# Minibinder design against the transcriptional regulator YhcF

The target was YhcF, a GntR-family DNA-binding transcriptional regulator from Actinomycetes.

Target sequence: MFDGPEPIYIQIAEYLRREVLSEALGPGDQVMSTTQFATSYRINPATAAKAFTILVDEGVLEKRRGLGMFVTEGARHRLLEQRRAAFFTDRLDPVLAEARSLGLDPQTLIDHIRKGGAP

Starting minibinder: MSLEEIYLRTARRLLRANGVTDEREVDEIAESYYRRFSRLRNERALPFRLRELEVQVPAIVAERRAR

Predicted complex (target, then binder):
Amino acid sequence: MFDGPEPIYIQIAEYLRREVLSEALGPGDQVMSTTQFATSYRINPATAAKAFTILVDEGVLEKRRGLGMFVTEGARHRLLEQRRAAFFTDRLDPVLAEARSLGLDPQTLIDHIRKGGAP
Amino acid sequence: MSLEEIYLRTARRLLRANGVTDEREVDEIAESYYRRFSRLRNERALPFRLRELEVQVPAIVAERRAR
């Protein structure tokens, strides 16, 4: 696990983000502590800590002193907002640039979107 | 079988497979893990929690052996 091309701390953060987005982890759910996570997955403790710090800074996890690490009330909402914001720059804009190079006008694209949105 | 029963059965099986032979100890550890995650209120959460068991149980047993 965590054997992809990205840095391990990014893979750990993304793993937990996906579990929150899928609702396998919900508000108030406890996750492993940084130490437990590092020991269990055989990850450098500093690497696991970096991943958890990112999630805390994003407002996805919160540390509760003496109790451990928990999913925040607004975690899924924040993650959805982040992904929606990135959708345009990371996914749609490249496709639109390709459409422009192919000579497709905006109205053709708009018509296609409206057709695909109907059932 | 309830989500609780599935979780506890899996925890006990993993503990026994990793060399915990005292059944009182097996039950105590399994119940302790369940109480931390007693929010198994839907099927969506179960796969994540079972995966946590799979990675935690070997580590816990290894720590006990290392003292």

All structures were computer models, and their effects on binding were predicted rather than measured.

1. Mutating the binder's serine 38 to glycine seemed to do nothing to predicted binding. Neither residue made a lasting contact with the target from this loop position. Elsewhere, the binder's Arg51 stopped packing against target Tyr15, at no apparent cost. The starting design remained the baseline.

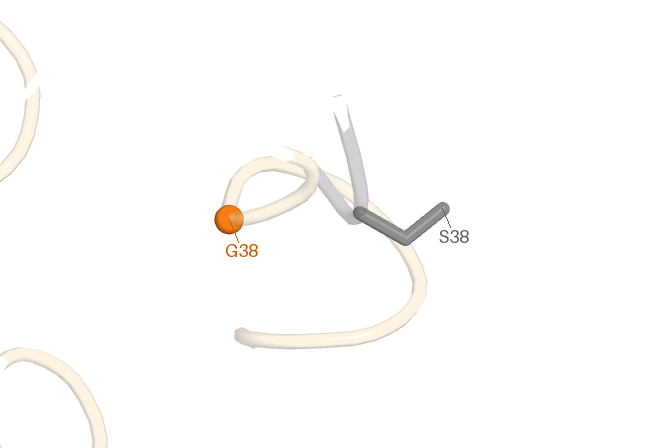
Serine 38 to glycine, with the old binder overlaid on the new pose and no target residue near enough to draw; close-ups show old side chains in gray, new ones in orange and target residues in blue. The close-ups each come from a single predicted structure, whose polar contacts are dashed; the text goes by what most predictions agree on, which may be fewer bonds.

2. With glutamine 56 changed to methionine, the binder was predicted to outperform the baseline. Both side chains reached from helix 3 to target Met32, and the binder's Phe37 now also packed against target Val31. Methionine is about as long as glutamine but lacks its polar amide, which probably made it a better partner for the nonpolar Met32. This variant became the baseline.

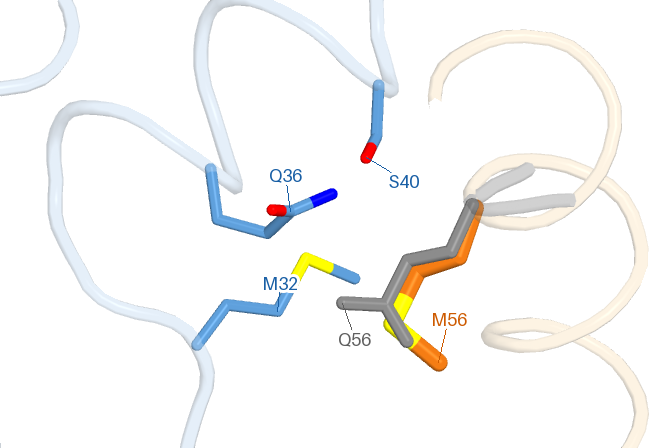
Glutamine 56 to methionine, with target Met32, Gln36 and Ser40.

3. All told, the valine 55 to leucine variant was predicted to bind much more weakly. Val55, in helix 3, had rested against target Ser40 and Tyr41, whereas the leucine variant could not be placed reliably on the target. Leucine is also hydrophobic but reaches farther, so the site may have been too tight for it. The mutation was dropped.

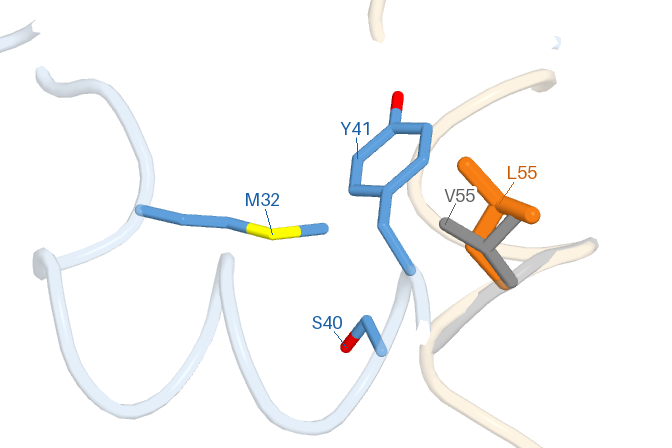
Valine 55 to leucine, with target Met32, Ser40 and Tyr41.

4. Changing arginine 13 to glutamate together with serine 38 to glycine benefited the modelled interaction. Neither position, in helix 1 and the loop respectively, held a steady target contact before or after, but the binder's Phe37 added packing against target Met32. Since Gly38 alone had been neutral in variant 1, the charge reversal or the combination may have acted indirectly. Both mutations entered the baseline.

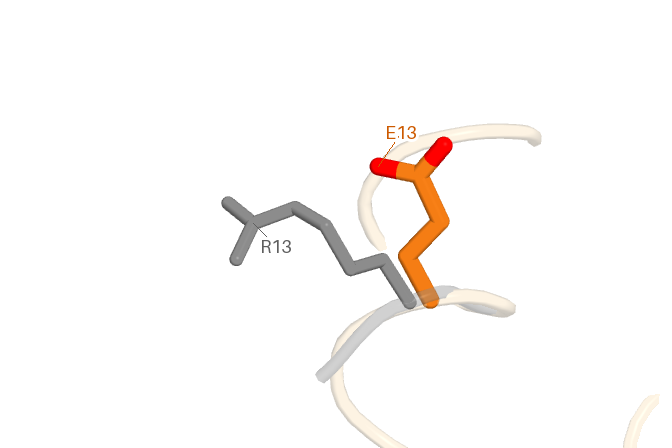
Arginine 13 to glutamate, with no target residue near enough to draw.

5. The paired change of phenylalanine 48 to tyrosine and arginine 51 to serine seemed to hurt predicted binding. In helix 3, Tyr48 kept the original ring's contacts with target Tyr15, Glu19 and Leu25. Arg51 had formed a hydrogen bond to target Tyr15 and a salt bridge with Glu19, while the short, uncharged serine only grazed Tyr15. Losing those bonds was a plausible cause, though the tyrosine's added hydroxyl could also have mattered. The baseline stood.

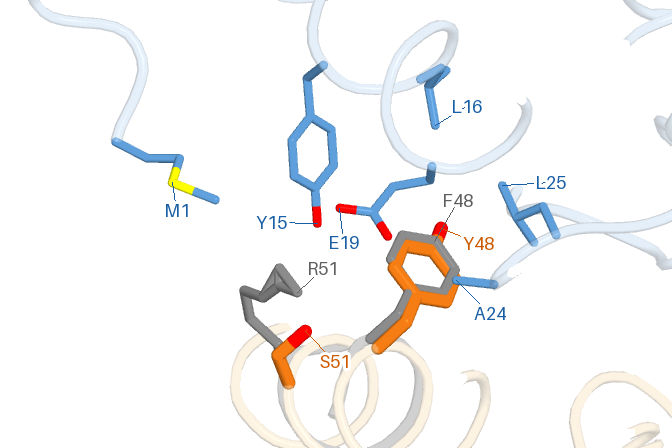
Phenylalanine 48 to tyrosine and arginine 51 to serine, with target residues including Tyr15, Glu19 and Leu25.

6. With arginine 36 changed to histidine and glutamate 52 to tryptophan, the binder fell far below the baseline in the predictions. Arg36, in helix 2, had only brushed target Gln30 and Gln36, while Glu52, in helix 3, had packed against target Met32. No dependable bound structure emerged. The bulky indole may have crowded the area around Met32, but neither mutation was tested alone, and neither was kept.

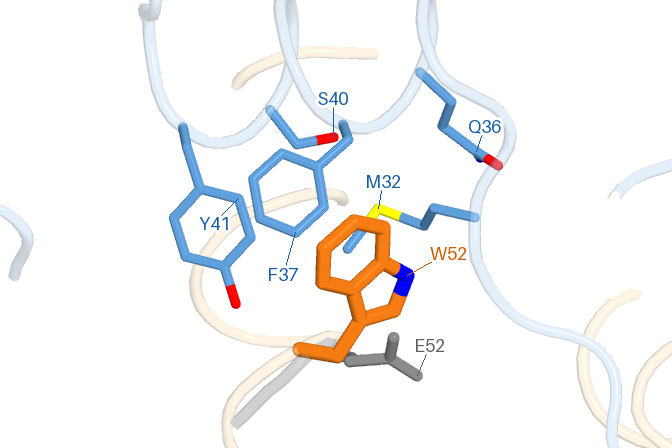
Glutamate 52 to tryptophan, overlaid on the baseline pose, with target residues including Met32, Gln36 and Tyr41.

7. The tyrosine 33 to leucine variant had much weaker predicted binding. Tyr33, in helix 2, had made only glancing contact with target Gln36, and leucine made no steady contact at all. The binder's Ala59 also lost its packing against target Thr39 and Ser40. Removing the aromatic ring may therefore have shifted how helix 3 met the target. The baseline was unchanged.

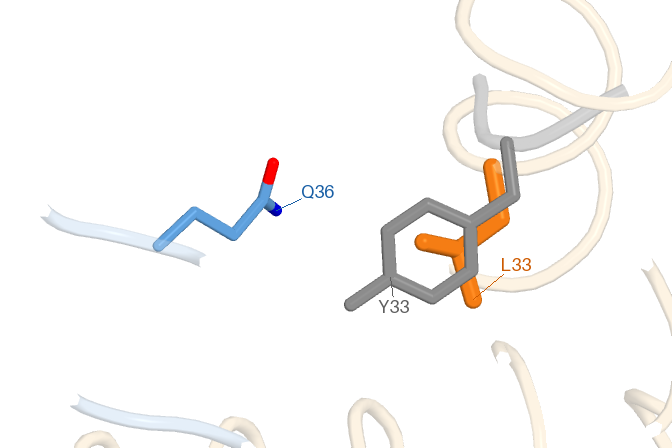
Tyrosine 33 to leucine, with target Gln36.

8. When arginine 41 went to glutamine, arginine 51 to asparagine, glutamate 52 to leucine and alanine 59 to serine, the modelled interaction suffered badly. Arg41, in the loop, had been marginally in touch with target Pro27. In helix 3, Arg51 had bonded to target Tyr15 and Glu19, Glu52 had lain against Met32, and Ala59 against Thr39 and Ser40. The variant's position on the target was uncertain. Removing three charges at once could have been responsible, but no single mutation could be blamed. All four were discarded.

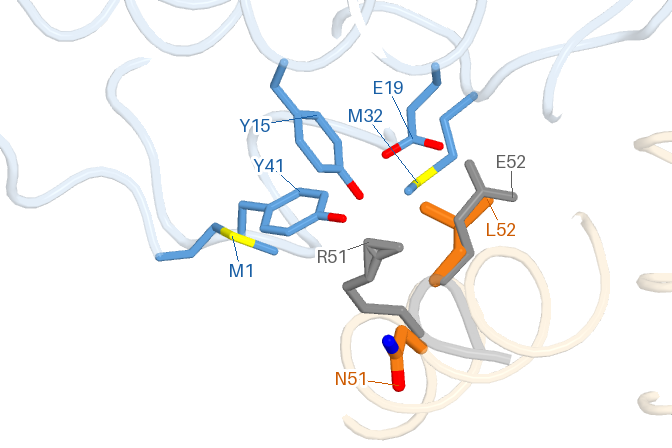
Arginine 51 to asparagine and glutamate 52 to leucine, overlaid on the baseline pose, with target residues including Tyr15, Glu19 and Met32.

9. Changing arginine 44 to serine and arginine 51 to tryptophan appeared to hurt predicted binding severely. These helix 3 arginines had each formed a salt bridge, Arg44 with target Glu23 and Arg51 with target Glu19. They had also hydrogen-bonded to the target's Ser22 backbone and Tyr15, respectively. The variant found no convincing binding mode, perhaps because neither replacement offered a positive charge to this acidic stretch. It was set aside.

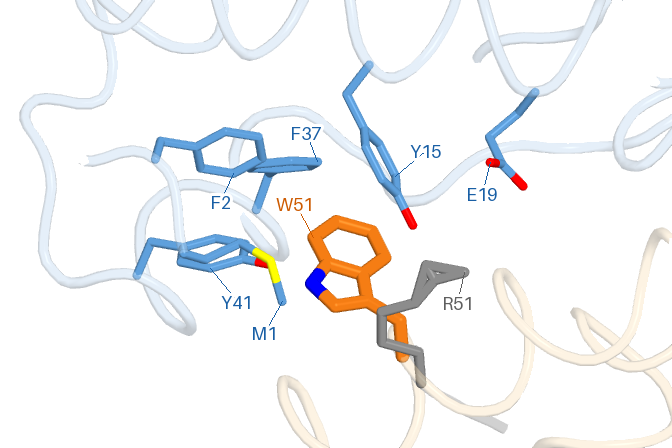
Arginine 51 to tryptophan, with target residues including Tyr15, Glu19 and Tyr41.

10. With leucine 3 changed to lysine, leucine 15 to alanine, tyrosine 33 to leucine and arginine 65 to alanine, the binder was predicted to beat the baseline. Positions 3 and 15 in helix 1 and 65 in helix 3 had no steady target contact in either form, and position 33 lost its faint contact with target Gln36. The gains lay elsewhere: the binder's Asn42 hydrogen-bonded to the backbone of target Glu23, and its Phe48 packed against target Ala24. Leu33 alone had been very costly in variant 7, so its effect apparently depended on the other mutations, in a way the contacts did not explain. All four were carried into the new baseline.

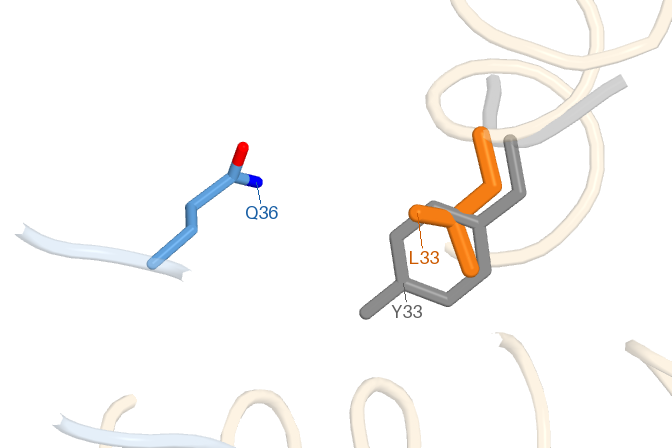
Tyrosine 33 to leucine, with target Gln36.

11. Overall, the variant with alanine 45 to methionine and arginine 51 to alanine was expected to bind far more weakly. In helix 3, Ala45 had sat just within reach of target Ala24, and Arg51 had paired with target Glu19. The bound arrangement could no longer be modelled with confidence. Alanine cannot form that salt bridge, and methionine may have been too large beside the target's loop. Neither mutation was retained.

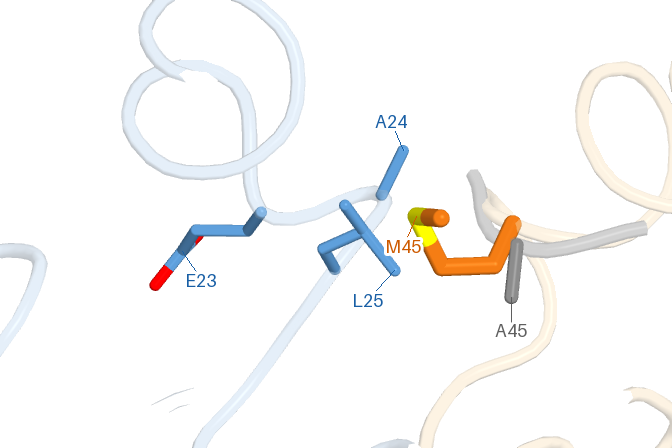
Alanine 45 to methionine, overlaid on the baseline pose, with target Glu23, Ala24 and Leu25.

12. The predicted interaction suffered greatly when phenylalanine 37 went to tyrosine, arginine 44 to isoleucine, valine 55 to alanine and methionine 56 to isoleucine. Phe37, in helix 2, had covered target Gln30, Val31 and Met32. In helix 3, Arg44 had engaged target Ser22, Glu23 and Ala24, Val55 had met Ser40 and Tyr41, and Met56 had met Met32. No reliable complex resulted. The mutations removed a charge and reshaped three packing side chains, so the cause could not be narrowed down. The baseline held.

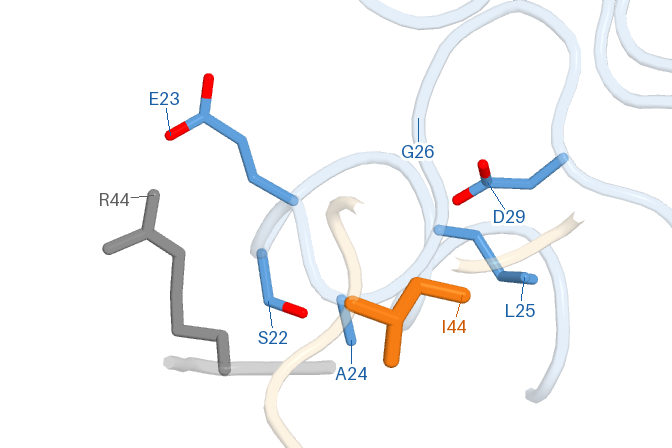
Arginine 44 to isoleucine, overlaid on the baseline pose, with target residues including Ser22, Glu23 and Ala24.

13. Mutating arginine 41 to threonine and arginine 49 to tyrosine seemed to do great harm to predicted binding. In this baseline, the loop residue Arg41 had formed a salt bridge with target Asp29 and a hydrogen bond to the Pro27 backbone. Arg49, in helix 3, had bonded to the backbone of target Gln30. The variant had no well-defined placement. Arginine's long reach and multiple hydrogen-bond donors probably suited this target loop better than the replacements did. Both were dropped.

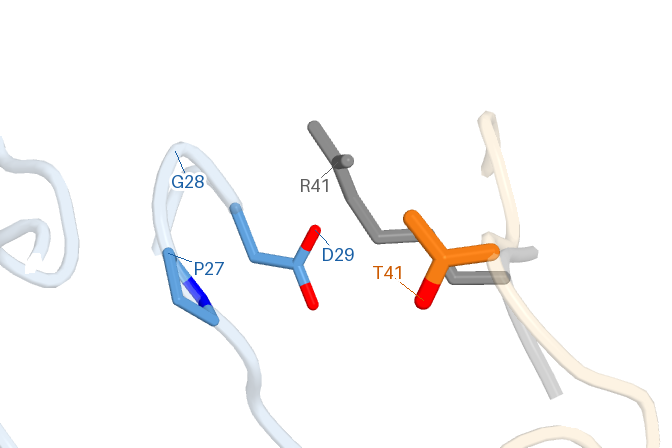
Arginine 41 to threonine, overlaid on the baseline pose, with target Pro27, Gly28 and Asp29.

14. With arginine 36 changed to asparagine and valine 55 to proline, the binder was predicted to trail the baseline by a wide margin. Arg36 had packed against target Gln30, which the shorter asparagine scarcely reached, and the binder's Arg44 lost its packing with target Ala24. Pro55 still contacted target Ser40 and Tyr41, but proline lacks a backbone amide hydrogen and may have distorted helix 3. The pair was not kept.

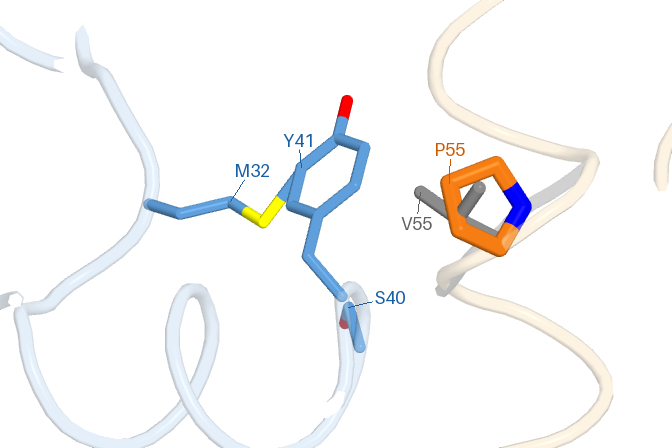
Valine 55 to proline, with target Met32, Ser40 and Tyr41.

15. The variant with arginine 36 to glutamine, arginine 44 to asparagine, glutamate 52 to methionine and alanine 59 to valine was computed to bind much more weakly. Arg36 had lain against target Gln30, Arg44 against Ser22, Glu23 and Ala24, and Glu52 against Met32, while Ala59 had lightly touched Thr39 and Ser40. The model gave no trustworthy docking arrangement. Loss of the salt bridge to target Glu23 was one possible cause among several. The baseline stayed in place.

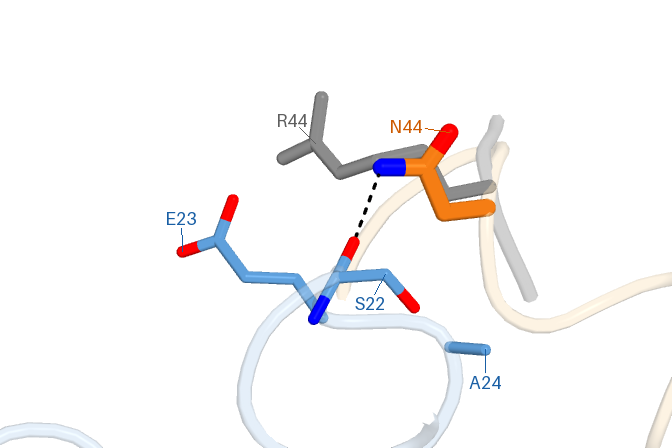
Arginine 44 to asparagine, with target Ser22, Glu23 and Ala24.

16. Changing valine 55 to serine made the modelled interaction suffer sharply. Serine still packed against target Ser40 and Tyr41, so the contacts alone did not account for the drop. Being smaller and polar, it probably covered the target's tyrosine less well. Together with the leucine result in variant 3, this suggested a need for a nonpolar side chain of closely matched size. Val55 was retained.

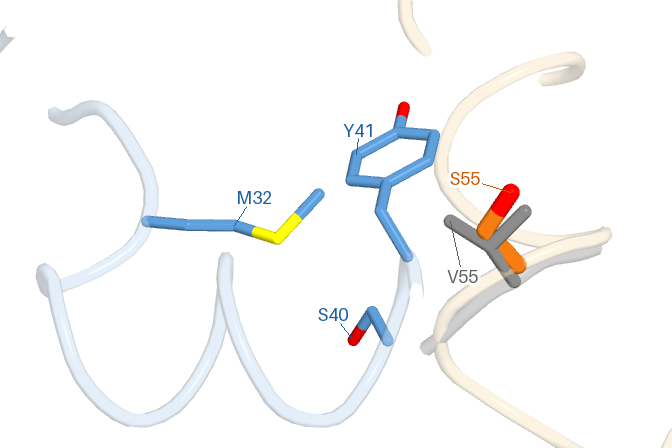
Valine 55 to serine, with target Met32, Ser40 and Tyr41.

17. The change of arginine 51 to leucine with glutamate 52 to lysine looked very damaging to predicted binding. Arg51 had paired with target Glu19 and Glu52 had packed against target Met32, but the variant settled into no credible pose. Leucine cannot make a salt bridge, and a positive charge one position along apparently did not compensate, or was itself unfavorable. Neither mutation was adopted.

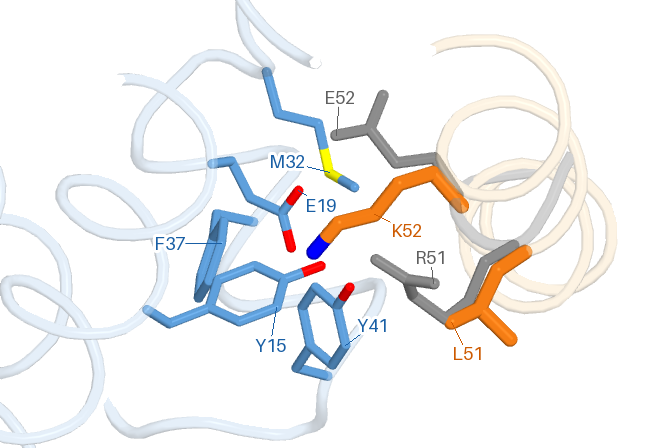
Arginine 51 to leucine and glutamate 52 to lysine, overlaid on the baseline pose, with target residues including Tyr15, Glu19 and Met32.

18. With phenylalanine 48 changed to leucine and arginine 51 to methionine, the binder was predicted to underperform the baseline heavily. Phe48 had spanned target Tyr15, Glu19, Ala24 and Leu25, next to the salt bridge from Arg51 to Glu19. How the variant would sit on the target was unresolved. Leucine offers less surface than an aromatic ring and methionine carries no charge, so either loss may have contributed. The baseline was kept.

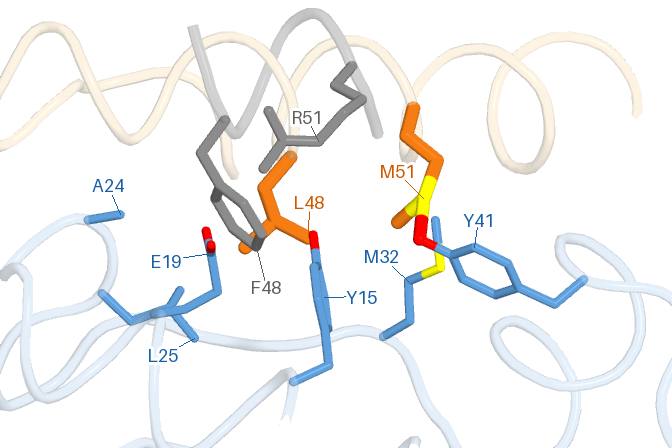
Phenylalanine 48 to leucine and arginine 51 to methionine, with target residues including Tyr15, Glu19, Ala24 and Leu25.

The best design overall was variant 10, which included the mutations from variants 2 and 4. It had a confidently modelled interface and was predicted to bind far better than the starting design.

Final sequence: MSKEEIYLRTARELARANGVTDEREVDEIAESLYRRFGRLRNERALPFRLRELEVMVPAIVAERAAR

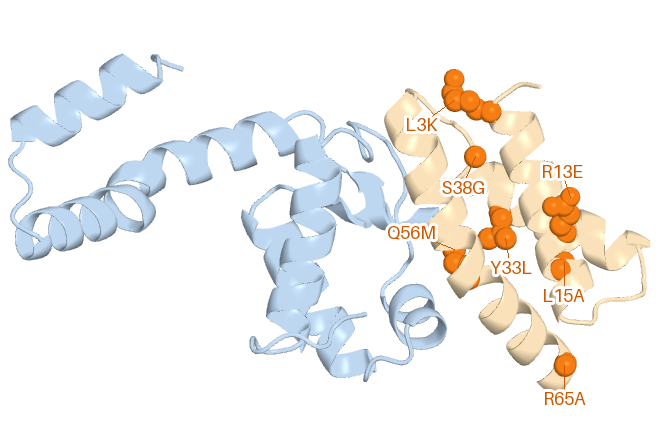
The final complex, with the target in pale blue, the binder in pale orange and side chains that differ from the start as orange spheres.

For this target, the predictions favored hydrophobic packing flanked by arginines, mostly on binder helix 3 with support from helix 2 and the intervening loop. The clearest preferences were for methionine over glutamine at binder position 56, against target Met32, and for compact, nonpolar valine at 55, against target Ser40 and Tyr41. The binder's aromatic Phe48 covered the target patch around Tyr15 and Leu25, and its Phe37 covered target Gln30 to Met32. Binder Arg36 and Glu52 added packing against target Gln30 and Met32, respectively.

Long, positive side chains appeared to suit the target's acidic residues: binder Arg51 paired with Glu19, Arg44 with Glu23 and Arg41 with Asp29. The binder's Arg49 and Asn42 supplied hydrogen bonds to the target's loop backbone. Every variant that replaced one of these arginines fared worse, although always alongside other mutations.

The predictions argued against removing those charges, putting leucine or serine at binder position 55, or changing several contact residues at once. Mutations away from the interface could improve predicted binding, but they were best judged in combination, as Leu33 showed.